The site on the cell division protein DivIVA posed a problem of mixed chemistry. Its helical surface carried phenylalanines and leucines among glutamates and arginines, so a binder had to cover hydrophobic groups while accommodating the charges beside them. The binder was a 64-residue miniprotein. All structures and effects on binding described here came from a prediction model and are presumably reasonable estimates, but none was measured.

Target sequence: MSKKYFTPEEANELLPYVRAELSFMQEAKRTFYKLYQQREEVKKLLPVDESELFAVECRLEFMELEAKARITRLLEKGVQVKDVDIGLFDFPAMINGEEVLLCWREGESEITHYHGLHEGFQGRKKLE

Starting binder sequence: MDFYFPFEKIISFGANGQYERAKDLIEEYKEEFEKDDGEDDDEYAFMIRVLDRALEIIEKYENR

Folding the sequences together gives this model.
């Protein structure tokens, strides 16, 4: 897989896609939890409701496969997923000949910060 | 792809114990995807993996 370096403009153009993928990931996490709980409740029935168990197991498997496929496609675009719960994403970039990471967090209208490869969100600086 | 997408028919047949109908529908979808030259290889491979996994689940329940 080729390494991609983003300009701030390129990364900002991709944000609608990244936002959609984040929304999916967060909803998939909630749905997985609900389906897992449903599966455990069905297993306690006497007798077990085989129809419901089959449906829940299928939905869990399909959700896992879709989530894996979508994460793979996001990584193939060069985006680094840092934290789904708080919505933290990094975009490899070159600034003044140095490799850095453009940093976006959910709630920010555009990418305005970056940090070094070995720094995290706490060490980020404003783009200028 | 939405995780509640068009495989709900397969789930419904399997949940009702209609395993042969579920398997027939899986094969129908596989044939339809093989004929659709508008899909790229990655999407085709993903859809085939989903259908194969569905078949595995159906066979597990059919043989229990």
């Amino acid at each position: 897989m080729s390494k991609k370096y983003f300009t701030p403009e390129e990364a900002n153009e991709l944000l609608p896609y990244v936002r959609a993928e984040l929304s999916f990931m967060q909803e998939a996490k909630r749905t997985f939890y609900k389906l897992y709980q449903q599966r455990e409740e069905v297993k306690k029935l006497l007798p077990v409701d085989e129809s419901e168990l089959f449906a829940v197991e299928c939905r869990l498997e399909f959700m896992e496969l879709e989530a894996k496929a979508r994460i793979t496609r996001l990584l193939e675009k060069g985006v680094q997923v840092k934290d789904v719960d708080i919505g933290l994403f990094d975009f490899p970039a070159m600034i003044n000949g140095e490799e850095v990471l453009l940093c976006w967090r959910e709630g920010e209208s555009e990418i305005t910060h970056y940090h070094g490869l070995h720094e995290g969100f706490q060490g980020r600086k404003k783009l200028e | 792809m939405d995780f509640y997408f068009p495989f709900e028919k397969i789930i419904s047949f399997g949940a009702n114990g209609q395993y042969e109908r579920a398997k027939d529908l899986i094969e129908e979808y596989k044939e339809e995807f093989e004929k659709d030259d508008g899909e790229d290889d990655d999407e085709y491979a993903f859809m085939i993996r989903v259908l194969d996994r569905a078949l595995e689940i159906i066979e597990k329940y059919e043989n229990r």

The binder faced the site mainly with helices 1 and 3. Each design was built on the best one so far, called the reference, and compared with it. Substitutions always refer to the binder.

## Design 1: D2N

D2N removed a charge from the binder's N-terminal loop, where the aspartate only grazed target E66. The calculation was indifferent to it, and the starting binder remained the reference. N2 was just as marginal, brushing target E27, so this position probably contributed little.

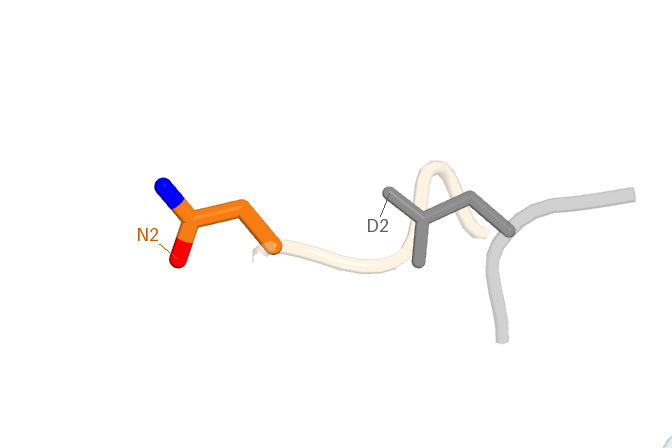
D2N, with the old binder laid onto the new pose; close-ups show old side chains in gray, new ones in orange and target residues in blue, though none is near enough here. Only one of the repeated predictions is pictured each time, with dashes for its possible hydrogen bonds; only those that persist from model to model count as bonds in the text.

## Design 2: F3L

F3L replaced a helix 1 ring that rested against target M63. The substitution was computed to be neutral and was not kept. L3 found no lasting partner, which suggested that the M63 contact was dispensable.

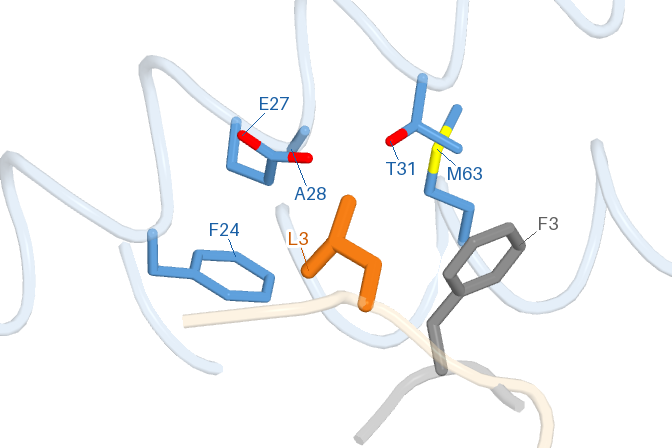
F3L near target F24, E27, A28, T31 and M63, with the old binder laid onto the new pose.

## Design 3: Y4F/I11F

Y4F/I11F altered helix 1, where Y4 had no stable target contact and I11 lay against target A55, C58 and F62. The calculation disfavored the pair and could not place the binder reliably. A phenyl ring may have been too bulky for the space at position 11, although the lost Y4 hydroxyl could also have mattered.

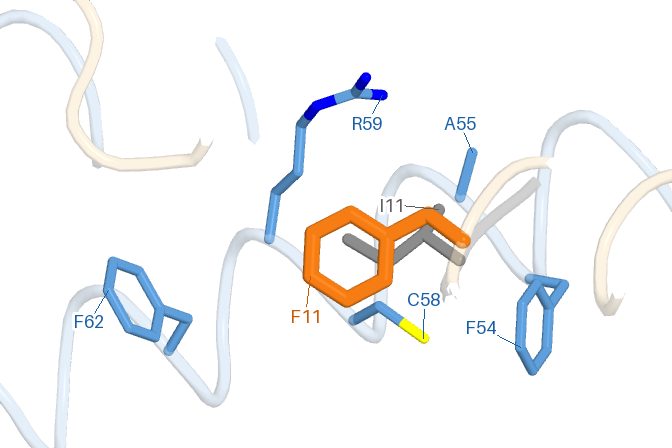
I11F with target F54, A55, C58, R59 and F62.

## Design 4: D42L/R53A

D42L/R53A removed two charges from helix 3. D42 had sat near the like charge of target E76, while R53 lay along target E61 and L65 and formed a salt bridge with E61. The pair was computed to be strongly favorable and became the reference.

L42 settled against target R73 and E76, and A53 still touched E61. Leucine plausibly replaced repulsion with nonpolar contact along the carbon stems of those charged side chains, while alanine may have fitted more easily and supported the helix. Neither substitution was tested alone, so the credit could not be divided.

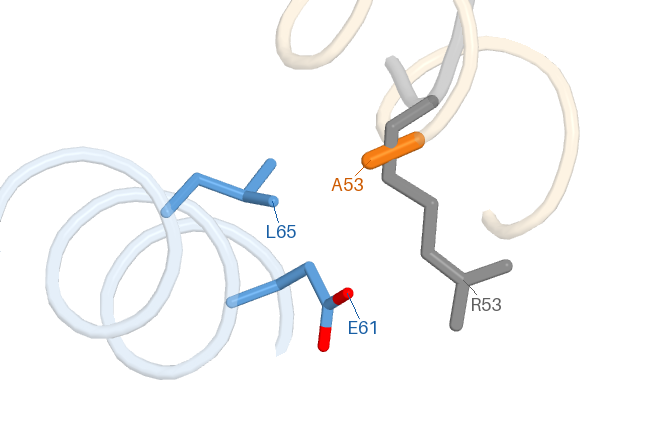
R53A with target E61 and L65.

## Design 5: V50W

V50W enlarged a helix 3 residue that contacted target F62 and L65. The calculation showed no clear preference, and valine stayed. W50 kept both partners, reached target E61 and hydrogen-bonded to the backbone of C58. Binder F46 and I57 also gained contacts, but I11 and A54 lost theirs with target F62, so gains and losses may have canceled.

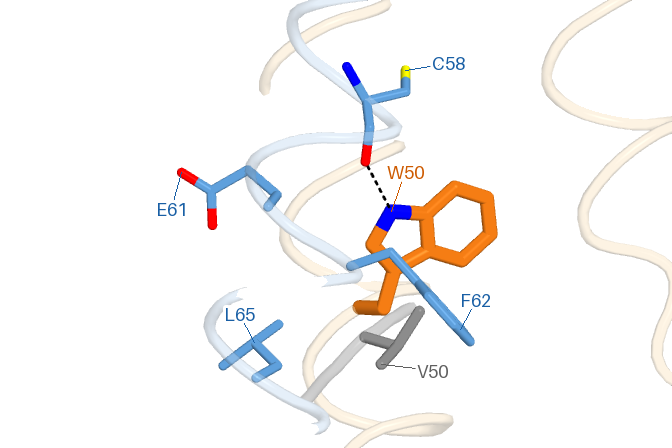
V50W with target C58, E61, F62 and L65.

## Design 6: L42W/E43P

L42W/E43P changed adjacent helix 3 residues: L42 lay against target R73 and E76, and E43 formed a salt bridge with R73. This combination was computed to be unfavorable. W42 only skimmed target R70 and R73, P43 had no persistent partner, and binder A53 lost touch with target E61. Poor seating of the indole, the missing salt bridge or proline's constraint on the backbone could each have contributed.

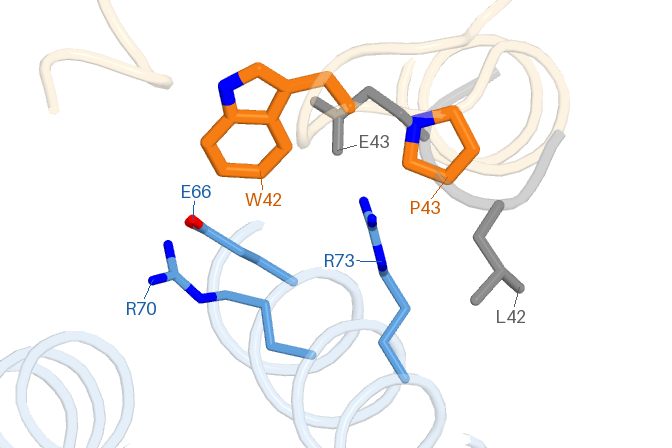
L42W/E43P near target E66, R70 and R73, with the old binder laid onto the new pose.

## Design 7: L42D/Y61D

L42D/Y61D put aspartates at both ends of helix 3. L42 had contacted target R73 and E76, while Y61 covered target L53, F54 and E57 and hydrogen-bonded to E57. The calculation strongly disfavored the design, and no dependable binding arrangement emerged. Each substitution would have traded a nonpolar surface for a negative charge near target glutamates, a likely source of repulsion, though their separate costs were unknown.

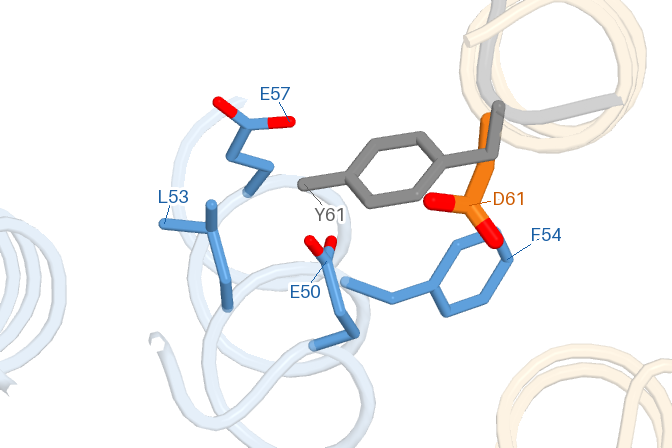
Y61D near target E50, L53, F54 and E57, with the variant laid onto the earlier pose.

## Design 8: E8M

E8M replaced the helix 1 glutamate that formed a salt bridge with target R59. Its computed effect was negligible, and the reference was unchanged. M8 made no consistent target contact. Binder F7 gained target C58 and F46 gained F62, while I11 and A54 lost F62 and the E43 salt bridge disappeared. This repacking may have offset the missing charge pair at R59.

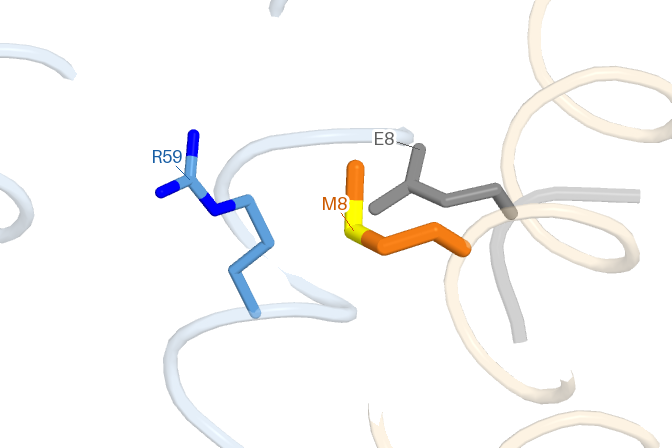
E8M with target R59.

## Design 9: E8I

E8I exchanged the same partner of target R59 for a branched hydrophobic residue. It was computed to be strongly unfavorable. I8 did not engage the target, and binder F7 lost its contact with target F62. Since methionine had also removed the salt bridge, charge alone could not explain the result; branching near the backbone may have disturbed helix 1.

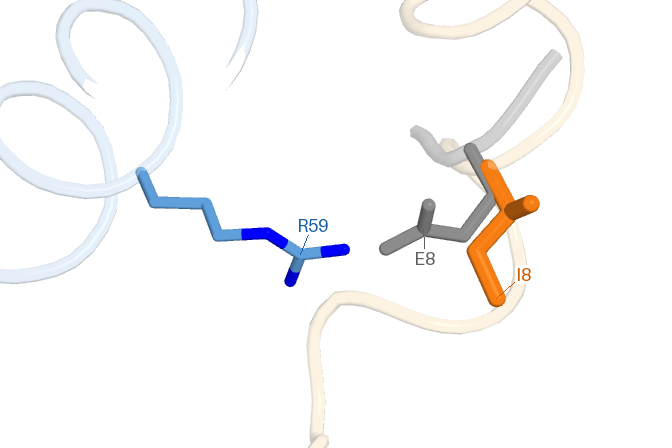
E8I with target R59.

## Design 10: Y61H

Y61H put a smaller, more polar ring in place of the tyrosine that covered target L53, F54 and E57. The calculation disfavored it by a wide margin. H61 hydrogen-bonded to target E50 and E57 and still touched L53 and F54, but binder R64 lost its salt bridge to target E50, as did E43 to R73. The added hydrogen bonding apparently could not make up for these losses and the smaller ring surface.

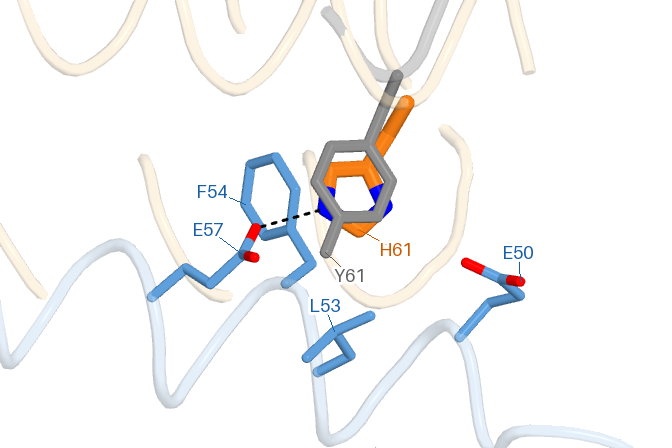
Y61H with target E50, L53, F54 and E57.

## Design 11: A15T

A15T enlarged a helix 1 alanine that sat against target S51 and hydrogen-bonded to it through the backbone. The result was computed to be highly unfavorable. T15 kept the hydrogen bond, but its packing moved from S51 to target F54 and A55. The helices probably approached too closely here to admit more than a methyl group comfortably.

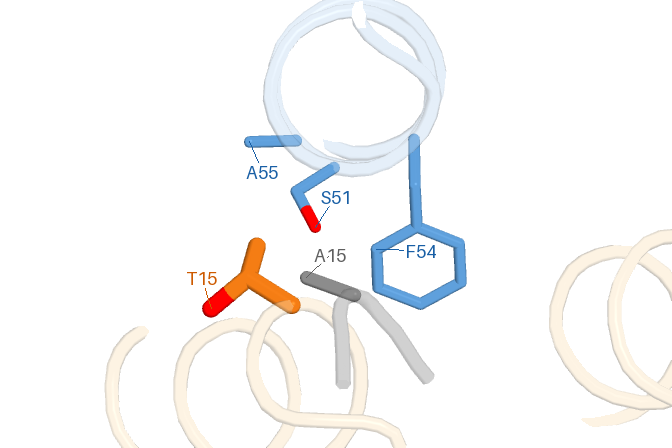
A15T with target S51, F54 and A55.

## Design 12: E8A

E8A cut the glutamate paired with target R59 down to a methyl group. The calculation disfavored this substitution. A8 had no regular target contact, and binder F7 again lost target F62, although Y61 gained a hydrogen bond to the backbone of target F54. Alanine suits helices, so the cost more likely reflected lost side-chain length and charge without compensating repacking.

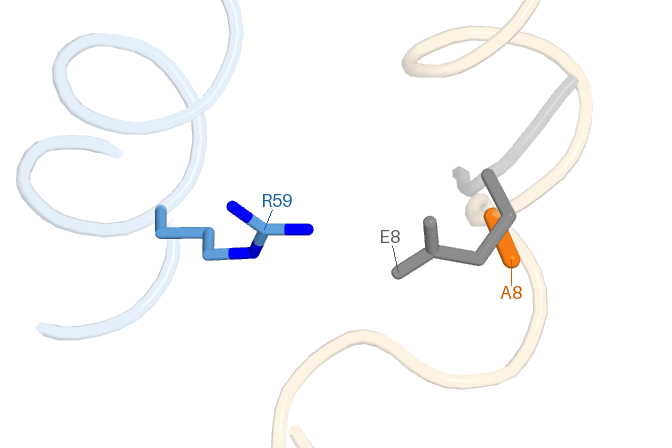
E8A with target R59.

## Design 13: A15V

A15V introduced a branched, nonpolar side chain where alanine met target S51. A strongly unfavorable effect was computed. The backbone hydrogen bond survived, but the packing against S51 did not. Valine resembles threonine in shape and lacks its hydroxyl, which pointed to bulk as the shared problem.

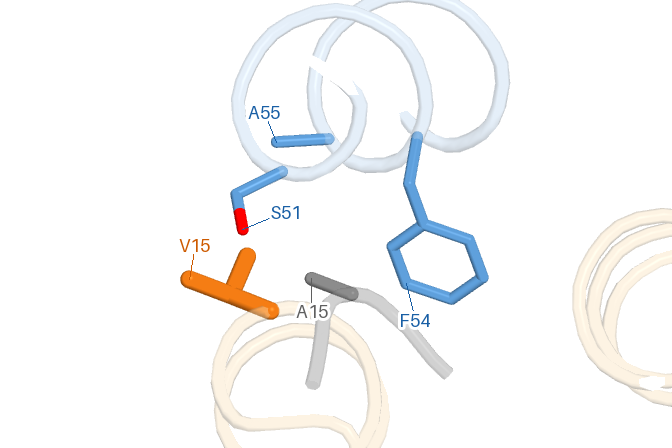
A15V with target S51, F54 and A55.

## Design 14: A15L

A15L placed a longer side chain at the same contact with target S51. It was heavily disfavored by the calculation, which left the binder's position uncertain. Leucine branches farther from the backbone and readily forms helices, so limited room was the simplest explanation for all three replacements.

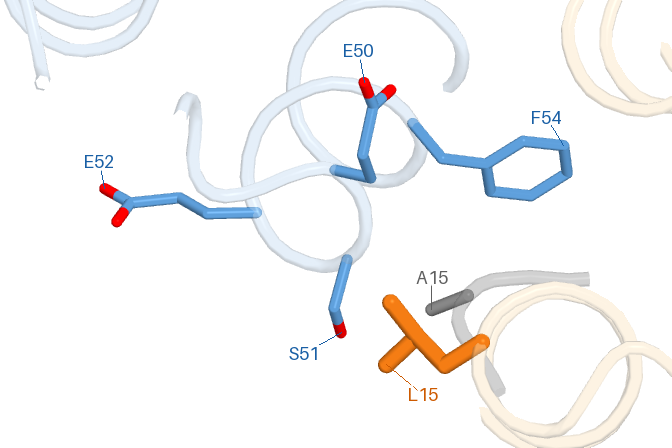
A15L near target E50, S51, E52 and F54, with the variant laid onto the earlier pose.

## Design 15: I57Y

I57Y replaced the helix 3 isoleucine nestled among target F54, C58 and E61. The substitution was computed to be very unfavorable, and no trustworthy complex was obtained. A long, rigid phenol probably could not fit the space occupied by the compact aliphatic side chain.

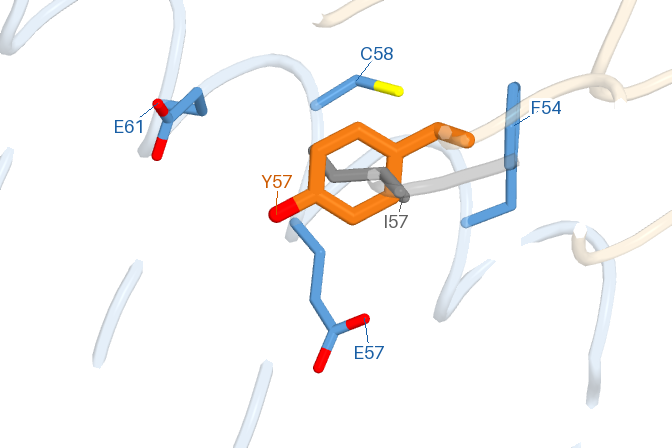
I57Y with target F54, E57, C58 and E61.

## Design 16: E8N

E8N substituted a shorter, neutral amide for the glutamate that bridged to target R59. The calculation found it unfavorable. N8 scarcely reached R59, and binder F7 lost target F62, while binder F3 and F5 picked up target E27 and M63, respectively. The F7–F62 contact was thus lost in every disfavored variant at position 8 but not with methionine, suggesting that a long, unbranched side chain helped keep helix 1 seated.

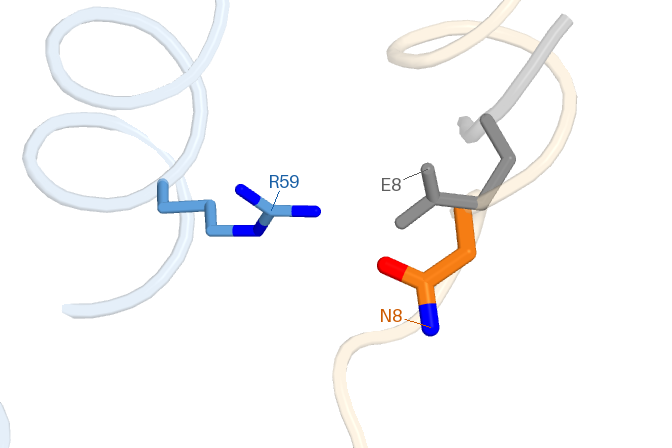
E8N with target R59.

## Design 17: A53Y

A53Y added a large ring where helix 3 touched target E61. It was strongly disfavored by the calculation. Y53 contacted target L65 instead, and the binder shifted. Binder F46 left target L65 and E66 for R73, A15 moved from S51 to F54, and I10 reached F62. The ring seemed to have pushed the binder out of register.

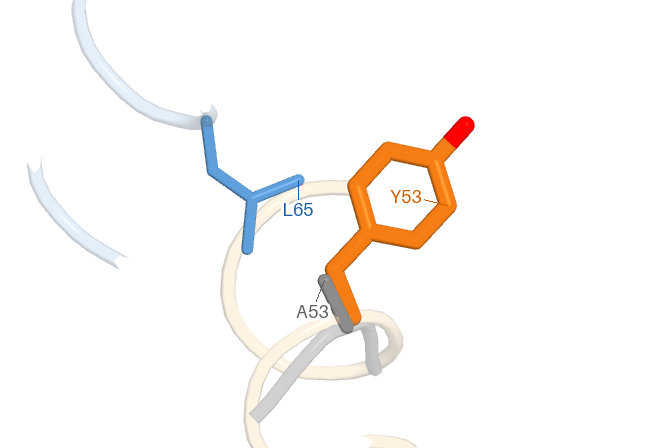
A53Y with target L65, with the old binder laid onto the new pose.

## Design 18: R49A

R49A shortened a helix 3 arginine that made only glancing contact with target L65. This was computed to be favorable, and the design became the reference. A49 sat against L65, although the salt bridge between binder E43 and target R73 was lost. A methyl group probably suited the leucine surface better than a long, charged side chain.

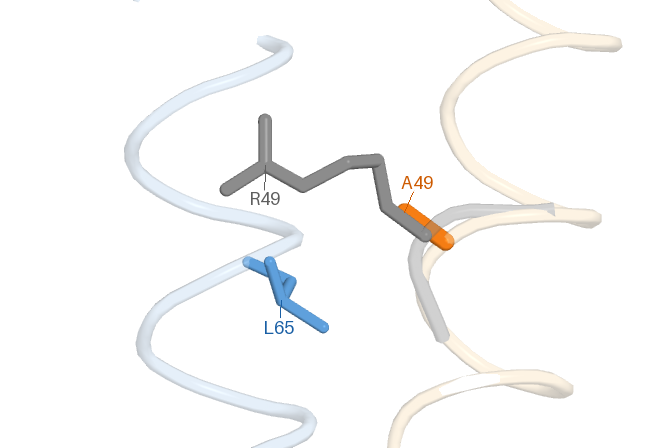
R49A with target L65.

## Design 19: P6V

P6V replaced a helix 1 proline that had no sustained contact with the target. The calculation favored the substitution, and it was kept. V6 did not engage the target either, but binder F3 and F46 gained target F62 and F7 gained C58, while I11 and A54 lost F62. The effect was presumably indirect: restoring a backbone NH may have let helix 1 seat its aromatic residues better.

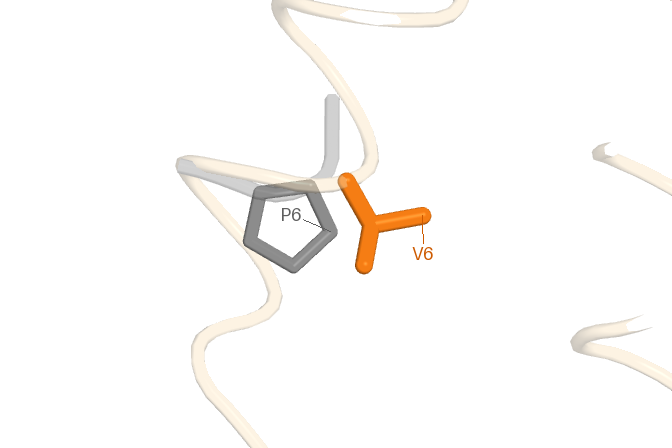
P6V, with no target residue near enough to be drawn.

## The resulting binder

The best design overall carried P6V/D42L/R49A/R53A. The calculation strongly favored it over the starting binder, and its interface was predicted with confidence.

Final binder sequence: MDFYFVFEKIISFGANGQYERAKDLIEEYKEEFEKDDGEDDLEYAFMIAVLDAALEIIEKYENR

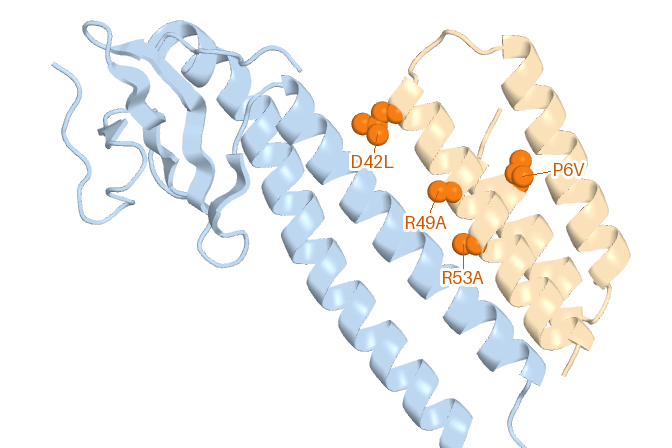
The final complex, with the target in pale blue, the binder in pale orange and side chains that differ from the start as orange spheres.

## What the target required

The predictions favored a hydrophobic core on target F54, C58, F62 and L65. Binder F3, Y4, F7, F46 and V50 gathered around target F62, while aliphatic I11 and I57 flanked C58. Target F54 was covered by binder I57, I58 and Y61, with tyrosine preferred at 61 for a ring that also hydrogen-bonded to target E57. Close approaches favored alanine: at binder position 15 against target S51, at 49 against L65 and, less certainly, at 53 against E61. Leucine at 42, near target T72 and R73, was favored together with A53.

Salt bridges lined the edges, joining binder E8, D40, K60 and R64 to target R59, R73, E57 and E50, respectively. At position 8, only methionine matched glutamate. The predictions argued against larger residues at 15, tyrosine at 53 or 57, histidine at 61, short or branched residues at 8 and proline at 6. On the weaker evidence of paired substitutions, they also discouraged large rings at 11 and 42 and acidic residues at 42 and 61, where the target was already negatively charged.